The target is a PAAR domain-containing protein from Actinomycetes: MGRNAARQGDRVSGQDTHTVMVPNPAGGEIPTPMPMPFSGAVVEGCPSVLIEGRPAAVVGSTVKNVPGHVAPYRFMMPPSNQGKVSGGSPTVTFGGKAAARDGDTVMTCNDGGPQPRGRITATCTVQIG

The starting design is a 63-residue minibinder: MTALEIAEKYLRDKGIKNLKFIKREEENGYAVIVLEDKERGYFYFIAVDEDNEVIEQKIPIPQ

Here is the predicted structure of the unmutated complex.
């Protein structure tokens, strides 16, 4: 029924795609989409709500990719290395925003626009519906 | 040991050798070492922190 509440510091994982300018042996560069794992943490929680000593995560909480994406050649567009929590509880709010939970979606920094490819892993014992 | 030496040792201990160094880049307190393994068809990204702990990622070399 409920899902573990997500908090600042909780891990986020997903898959980005970023275009890399791969050198062409015949000259020039070939724009090449490459998969790049997004791996990061919620870094901005709701400061007014603590769950087992950490600020609660909410929809809109910032997620930071750590370490930031590195490519073997230059990126066509530099990655932002940030995400935003996008999924949350339909019923519980903290600070006027939906509470985030284990498995809730995160919009990652994918080329072509943010995508809800990230997922939060939350392991605290407090449950949110 | 340098971050490159740590990254190469880490991969060598797993039986991964014949690697071409591509670059070193600093990200979020990590030294990220990018190595190419043409034989297995991957780029390895070995992020080394100041405690010499390693995070490994690998990405297929595009064709």
């Amino acid at each position: 029924m409920g899902r573990n509440a997500a908090r600042q510091g909780d891990r986020v994982s997903g898959q980005d795609t970023h275009t890399v300018m791969v050198p062409n042996p015949a000259g020039g560069e070939i724009p090449t989409p490459m998969p790049m794992p997004f791996s990061g943490a919620v870094v901005e929680g709701c400061p007014s709500v603590l769950i087992e000593g950490r600020p609660a995560a909410v929809v809109g909480s910032t997620v930071k990719n750590v370490p930031g994406h590195v490519a073997p050649y230059r990126f066509m567009m530099p990655p932002s290395n940030q995400g935003k929590v996008s999924g949350g509880s339909p019923t519980v709010t903290f600070g006027g925003k939906a509470a985030a939970r284990d498995g809730d979606t995160v919009m990652t920094c994918n080329d072509g626009g943010p995508q809800p490819r990230g997922r939060i892993t939350a392991t605290c014992t407090v449950q949110i519906g | 040991m340098t971050a490159l030496e740590i990254a190469e040792k880490y991969l060598r201990d797993k039986g991964i050798k014949n690697l071409k160094f591509i670059k070193r880049e600093e990200e979020n307190g990590y030294a990220v070492i990018v190595l190419e393994d043409k034989e297995r068809g991957y780029f390895y990204f070995i992020a080394v922190d100041e405690d010499n702990e390693v995070i490994e990622q690998k990405i297929p070399i595009p064709q």

The target site combines strand residues, including M34, P35, M36 and P37, with loop residues from N65 to Y73. It is rich in nonpolar side chains and faces the binder's four strands. All structures and outcomes here are computed predictions, untested by experiment. Each mutant edits the incumbent, the best binder design so far, and is compared with it.

## Mutant 1

Problem: What does V to S at position 34, in strand 2, do?

Solution: It is a far poorer predicted binder. Binder V34 packs against target P72; with serine, no reliable pose emerges. A small polar group probably covers the proline ring poorly.

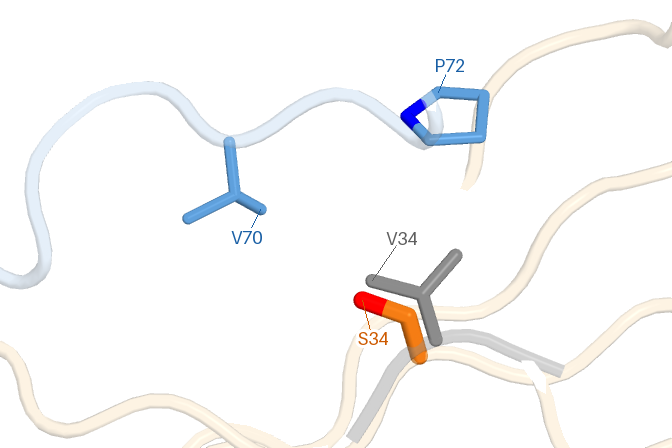
V to S at position 34 beside target V70 and P72, with the old side chain gray, the new orange and target residues blue. Only one of the repeated predictions is pictured each time, with dashes for its possible hydrogen bonds; the text goes by what most predictions agree on, which may be fewer bonds.

## Mutant 2

Problem: How do I to V at position 22, E to Y at 25 and Y to V at 30 fare together?

Solution: They come out far behind in the prediction. The original residues, in strands 1 and 2, touch target P72, V70 and P67 respectively. The mutant has no dependable pose, and no single edit can be blamed.

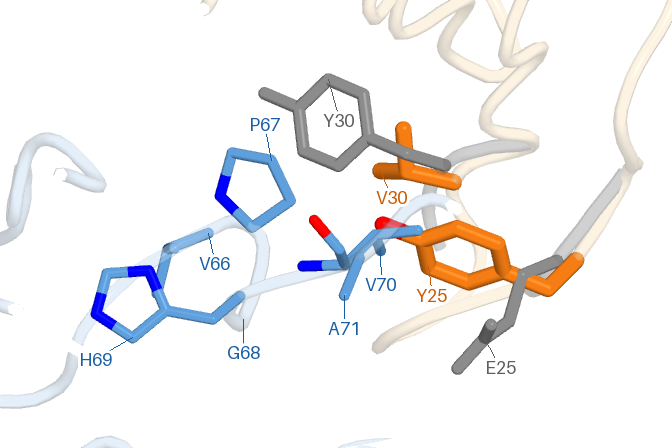
The edits at 25 and 30, overlaid on the earlier pose, near target V66 to A71.

## Mutant 3

Problem: What follows from P to W at position 60, in strand 4?

Solution: The edit is predicted to be strongly deleterious. The proline only grazes target M34, and tryptophan leaves the pose uncertain. Added bulk or lost backbone rigidity could be responsible.

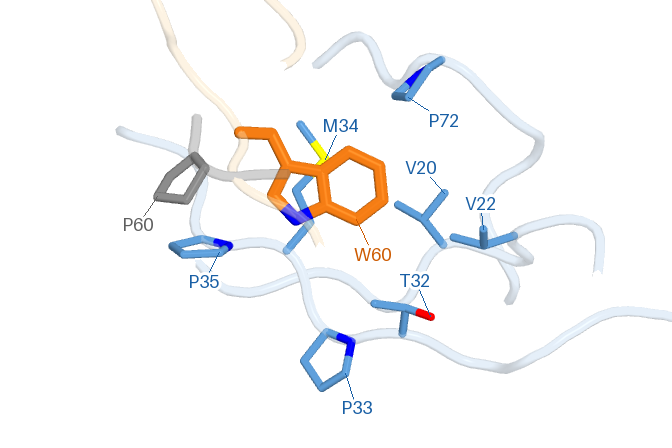
P to W at position 60 near target T32 to P35.

## Mutant 4

Problem: How does I to N at position 22, in strand 1, compare?

Solution: It is far inferior by the score. Asparagine still touches target P72 and adds a hydrogen bond to its backbone, while binder F43 loses target M34. The bond apparently cannot replace isoleucine's nonpolar surface.

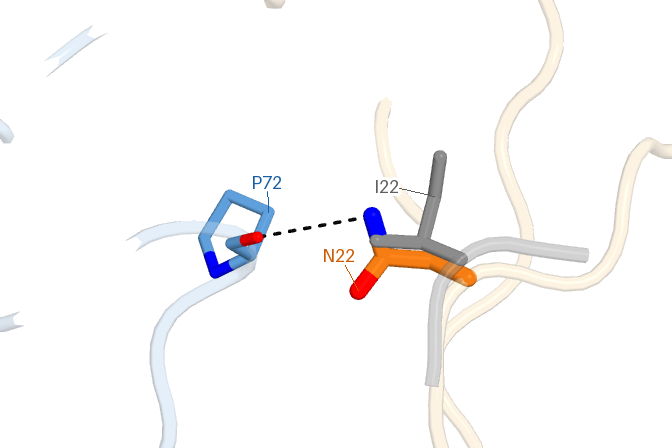
I to N at position 22 beside target P72.

## Mutant 5

Problem: What about I to W at position 59, in strand 4?

Solution: The mutant falls far behind in the prediction. Isoleucine rests on target P35 and M36. Tryptophan reaches M34, M36, A71 and P72 and hydrogen-bonds to the P35 backbone, but binder F43 loses target M34. The large ring may disturb neighboring packing.

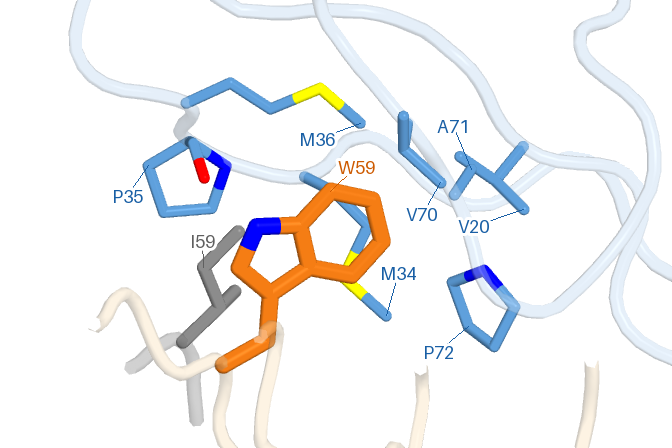
I to W at position 59 among target M34 to M36 and V70 to P72.

## Mutant 6

Problem: And I to L at position 59?

Solution: This is a much poorer predicted binder. Leucine keeps target M36 but trades P35 for M34, while binder E25 and F43 lose target V70 and M34 respectively. Since tryptophan also fares badly, isoleucine's particular shape seems to matter.

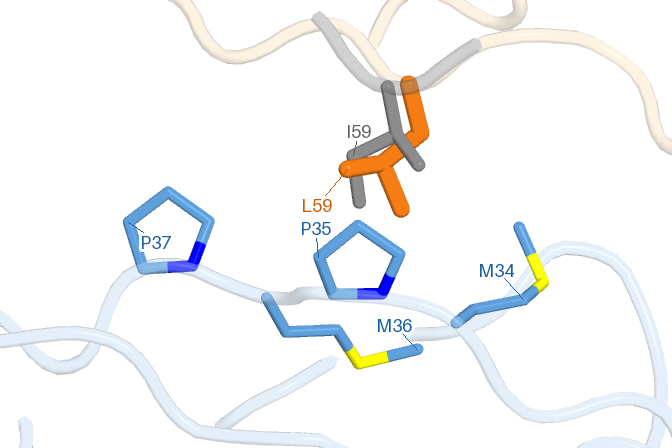
I to L at position 59 beside target M34 to P37.

## Mutant 7

Problem: What is the effect of N to D at position 28, in a loop?

Solution: It is predicted to be beneficial and becomes the incumbent. Aspartate keeps the packing on target P67 and the hydrogen bond to the G68 backbone. It gives up V66 and forms a salt bridge with target K64, a plausible source of the gain.

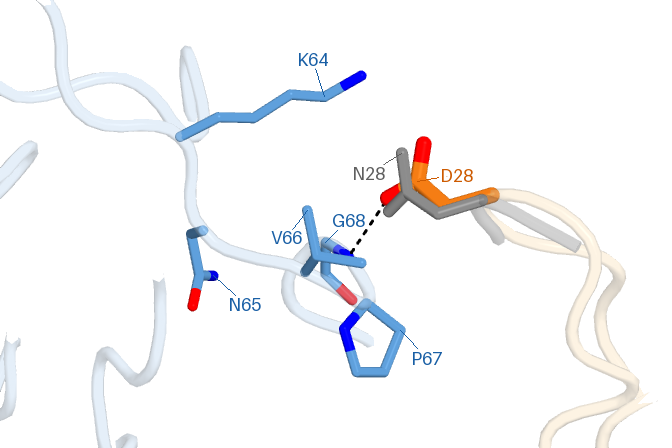
N to D at position 28 beside target K64 to G68.

## Mutant 8

Problem: How does F to Y at position 43, in strand 3, fare?

Solution: It is predicted to be neutral, and the incumbent stays. The ring still meets target M34 and P72, so its lost contact with Y73 seems unimportant.

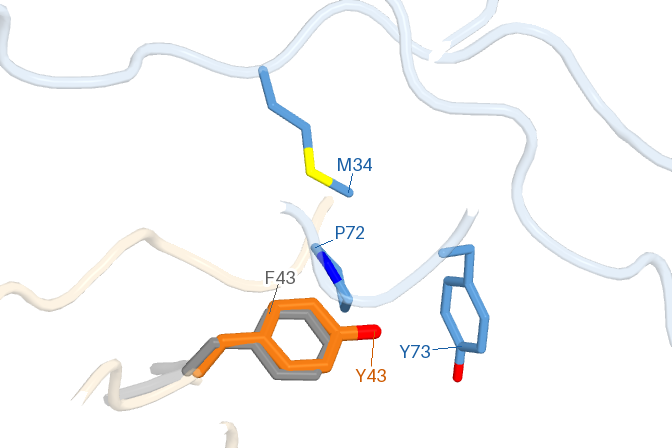
F to Y at position 43 near target M34, P72 and Y73.

## Mutant 9

Problem: What does E to K at position 27, in strand 1, do?

Solution: It is superior by the score and is carried forward. Both side chains lie against target G68 and V70, and binder D28 loses its salt bridge to target K64. These contacts leave the gain unexplained, but suggest the bridge is dispensable.

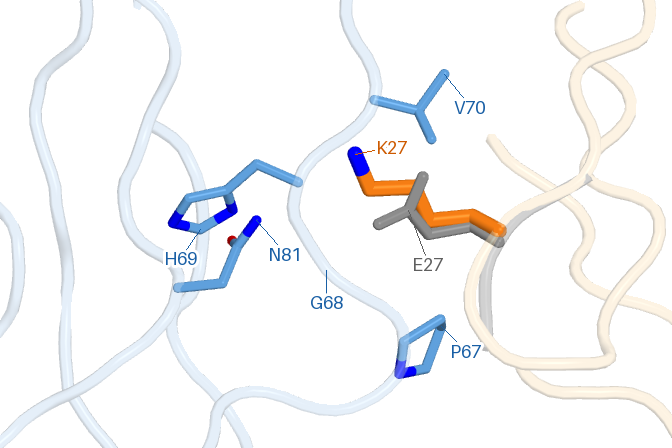
E to K at position 27 near target P67 to V70 and N81.

## Mutant 10

Problem: With binder K27 present, what does F to Y at position 43 do?

Solution: The prediction is about level, so phenylalanine remains. Either ring packs on target M34 and P72, and the hydroxyl adds no evident benefit.

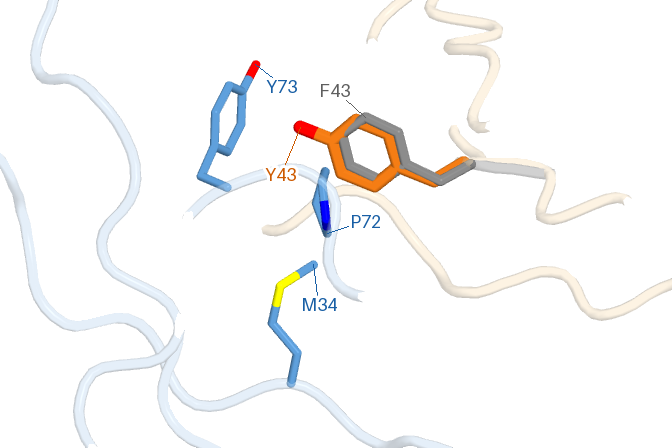
F to Y at position 43, again near target M34, P72 and Y73.

## Mutant 11

Problem: How do F to L at position 43, I to P at 55 and I to V at 59 combine?

Solution: Together they are far inferior by the score. Binder L43 loses target M34, binder V59 loses target M36 and P37, and binder P55 drops a faint contact with target P67. Thinner packing or a proline distorting strand 4 could explain this, but the edits are not separated.

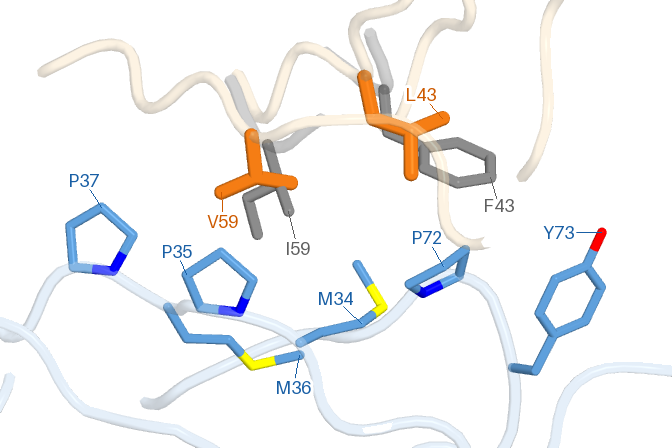
The edits at 43 and 59 near target M34 to P37, P72 and Y73.

## Mutant 12

Problem: What about T to S at position 2, near the N terminus?

Solution: The edit is predicted to be neutral and is not kept. Neither residue makes lasting contact with the target.

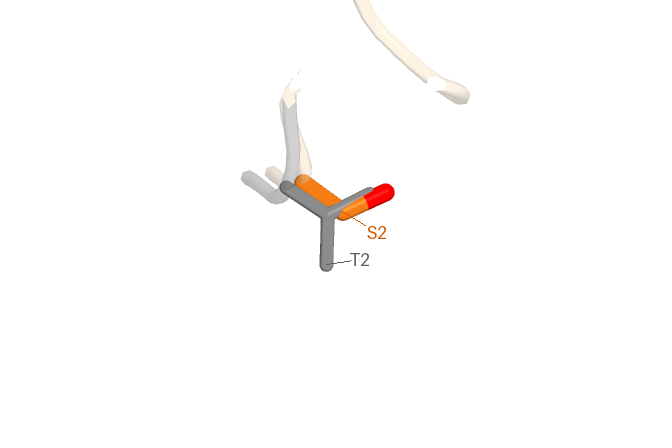
T to S at position 2, with no target residue close enough to draw.

## Mutant 13

Problem: What follows from D to P at position 28?

Solution: It is predicted to be highly deleterious. Proline loses aspartate's contacts with target P67 and G68, and binder K27 leaves target G68 and V70. Binder Y30 picks up a G68 backbone bond, evidently too little compensation. Proline, rigid and lacking an amide hydrogen, probably reshapes the loop.

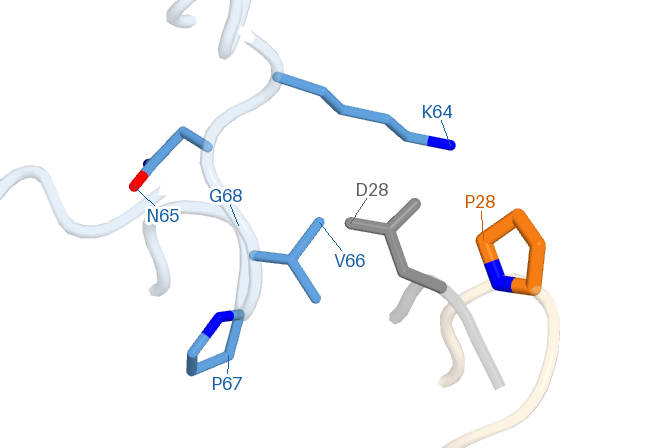
D to P at position 28 beside target K64 to G68.

## Mutant 14

Problem: How do R to N at position 12, F to V at 45 and Q to R at 57 fare together?

Solution: They come out ahead in the prediction, and all enter the incumbent. In strand 4, arginine keeps glutamine's contact with target P37, adds P67, and hydrogen-bonds to N65 and the backbones of S39, V66 and P67. In strand 3, valine barely reaches target V70, whereas phenylalanine covers V70, A71 and P72. Helix position 12 has no stable target contact either way. The long, donor-rich arginine is a plausible contributor, though no mutant isolates it.

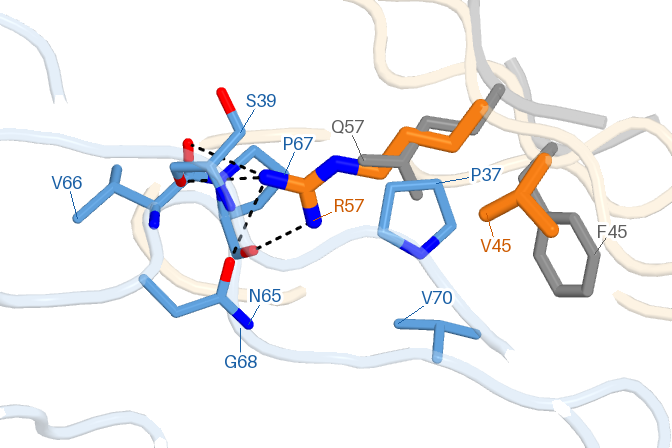
The edits at 45 and 57 near target P37, S39, N65 to G68 and V70.

## Mutant 15

Problem: What does D to S at position 28 do?

Solution: It is about equal by the score, so aspartate stays. Serine preserves the packing on target P67 and the G68 backbone bond, suggesting that negative charge is unnecessary in this incumbent.

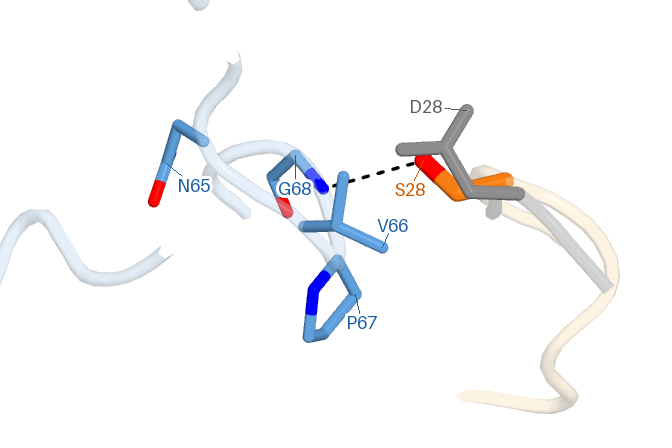
D to S at position 28 beside target N65 to G68.

## Mutant 16

Problem: How does V to Y at position 32, in strand 2, compare?

Solution: It is a poorer predicted binder. Tyrosine keeps target V70, adds P67 and hydrogen-bonds to the G68 backbone. However, binder K27 loses its packing on target G68 and V70, and binder K23 its packing on P72. The ring may crowd these neighbors.

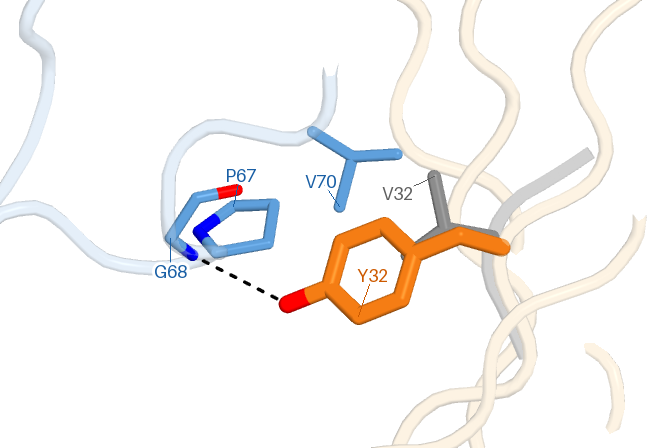
V to Y at position 32 near target P67, G68 and V70.

## What the predictions favor

The best design is mutant 14, far superior to the start by the score and with a confidently modelled interface: MTALEIAEKYLNDKGIKNLKFIKREEKDGYAVIVLEDKERGYFYVIAVDEDNEVIERKIPIPQ

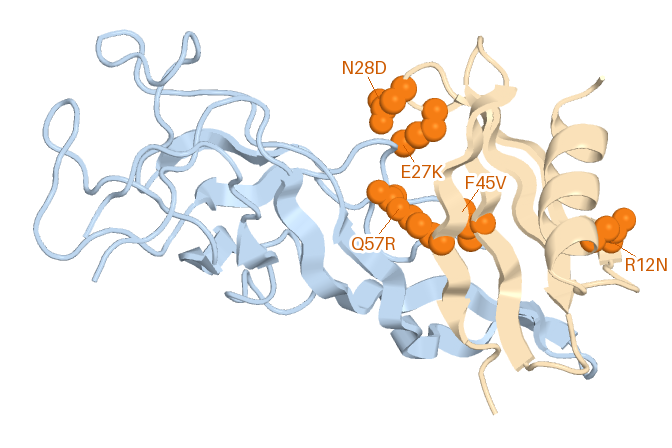
The final complex, with target pale blue, binder pale orange and side chains changed from the start as orange spheres.

The predictions favor close nonpolar packing around target P72, M34 and M36, supplied by binder I22, V34, I59 and an aromatic F or Y at 43. Against the target's P67 to V70 stretch, they favor binder K27, a compact V32 and a small polar D or S at 28 that keeps the G68 backbone bond. Binder R57 reaches the target backbone around S39 and V66, though its benefit is seen only alongside N12 and V45.

They disfavor polar replacements at binder positions 22 and 34, proline at 28, leucine at 59, and large rings at 32, 59 and 60. Extra contacts alone do not ensure better predicted binding, especially when neighboring residues lose their packing.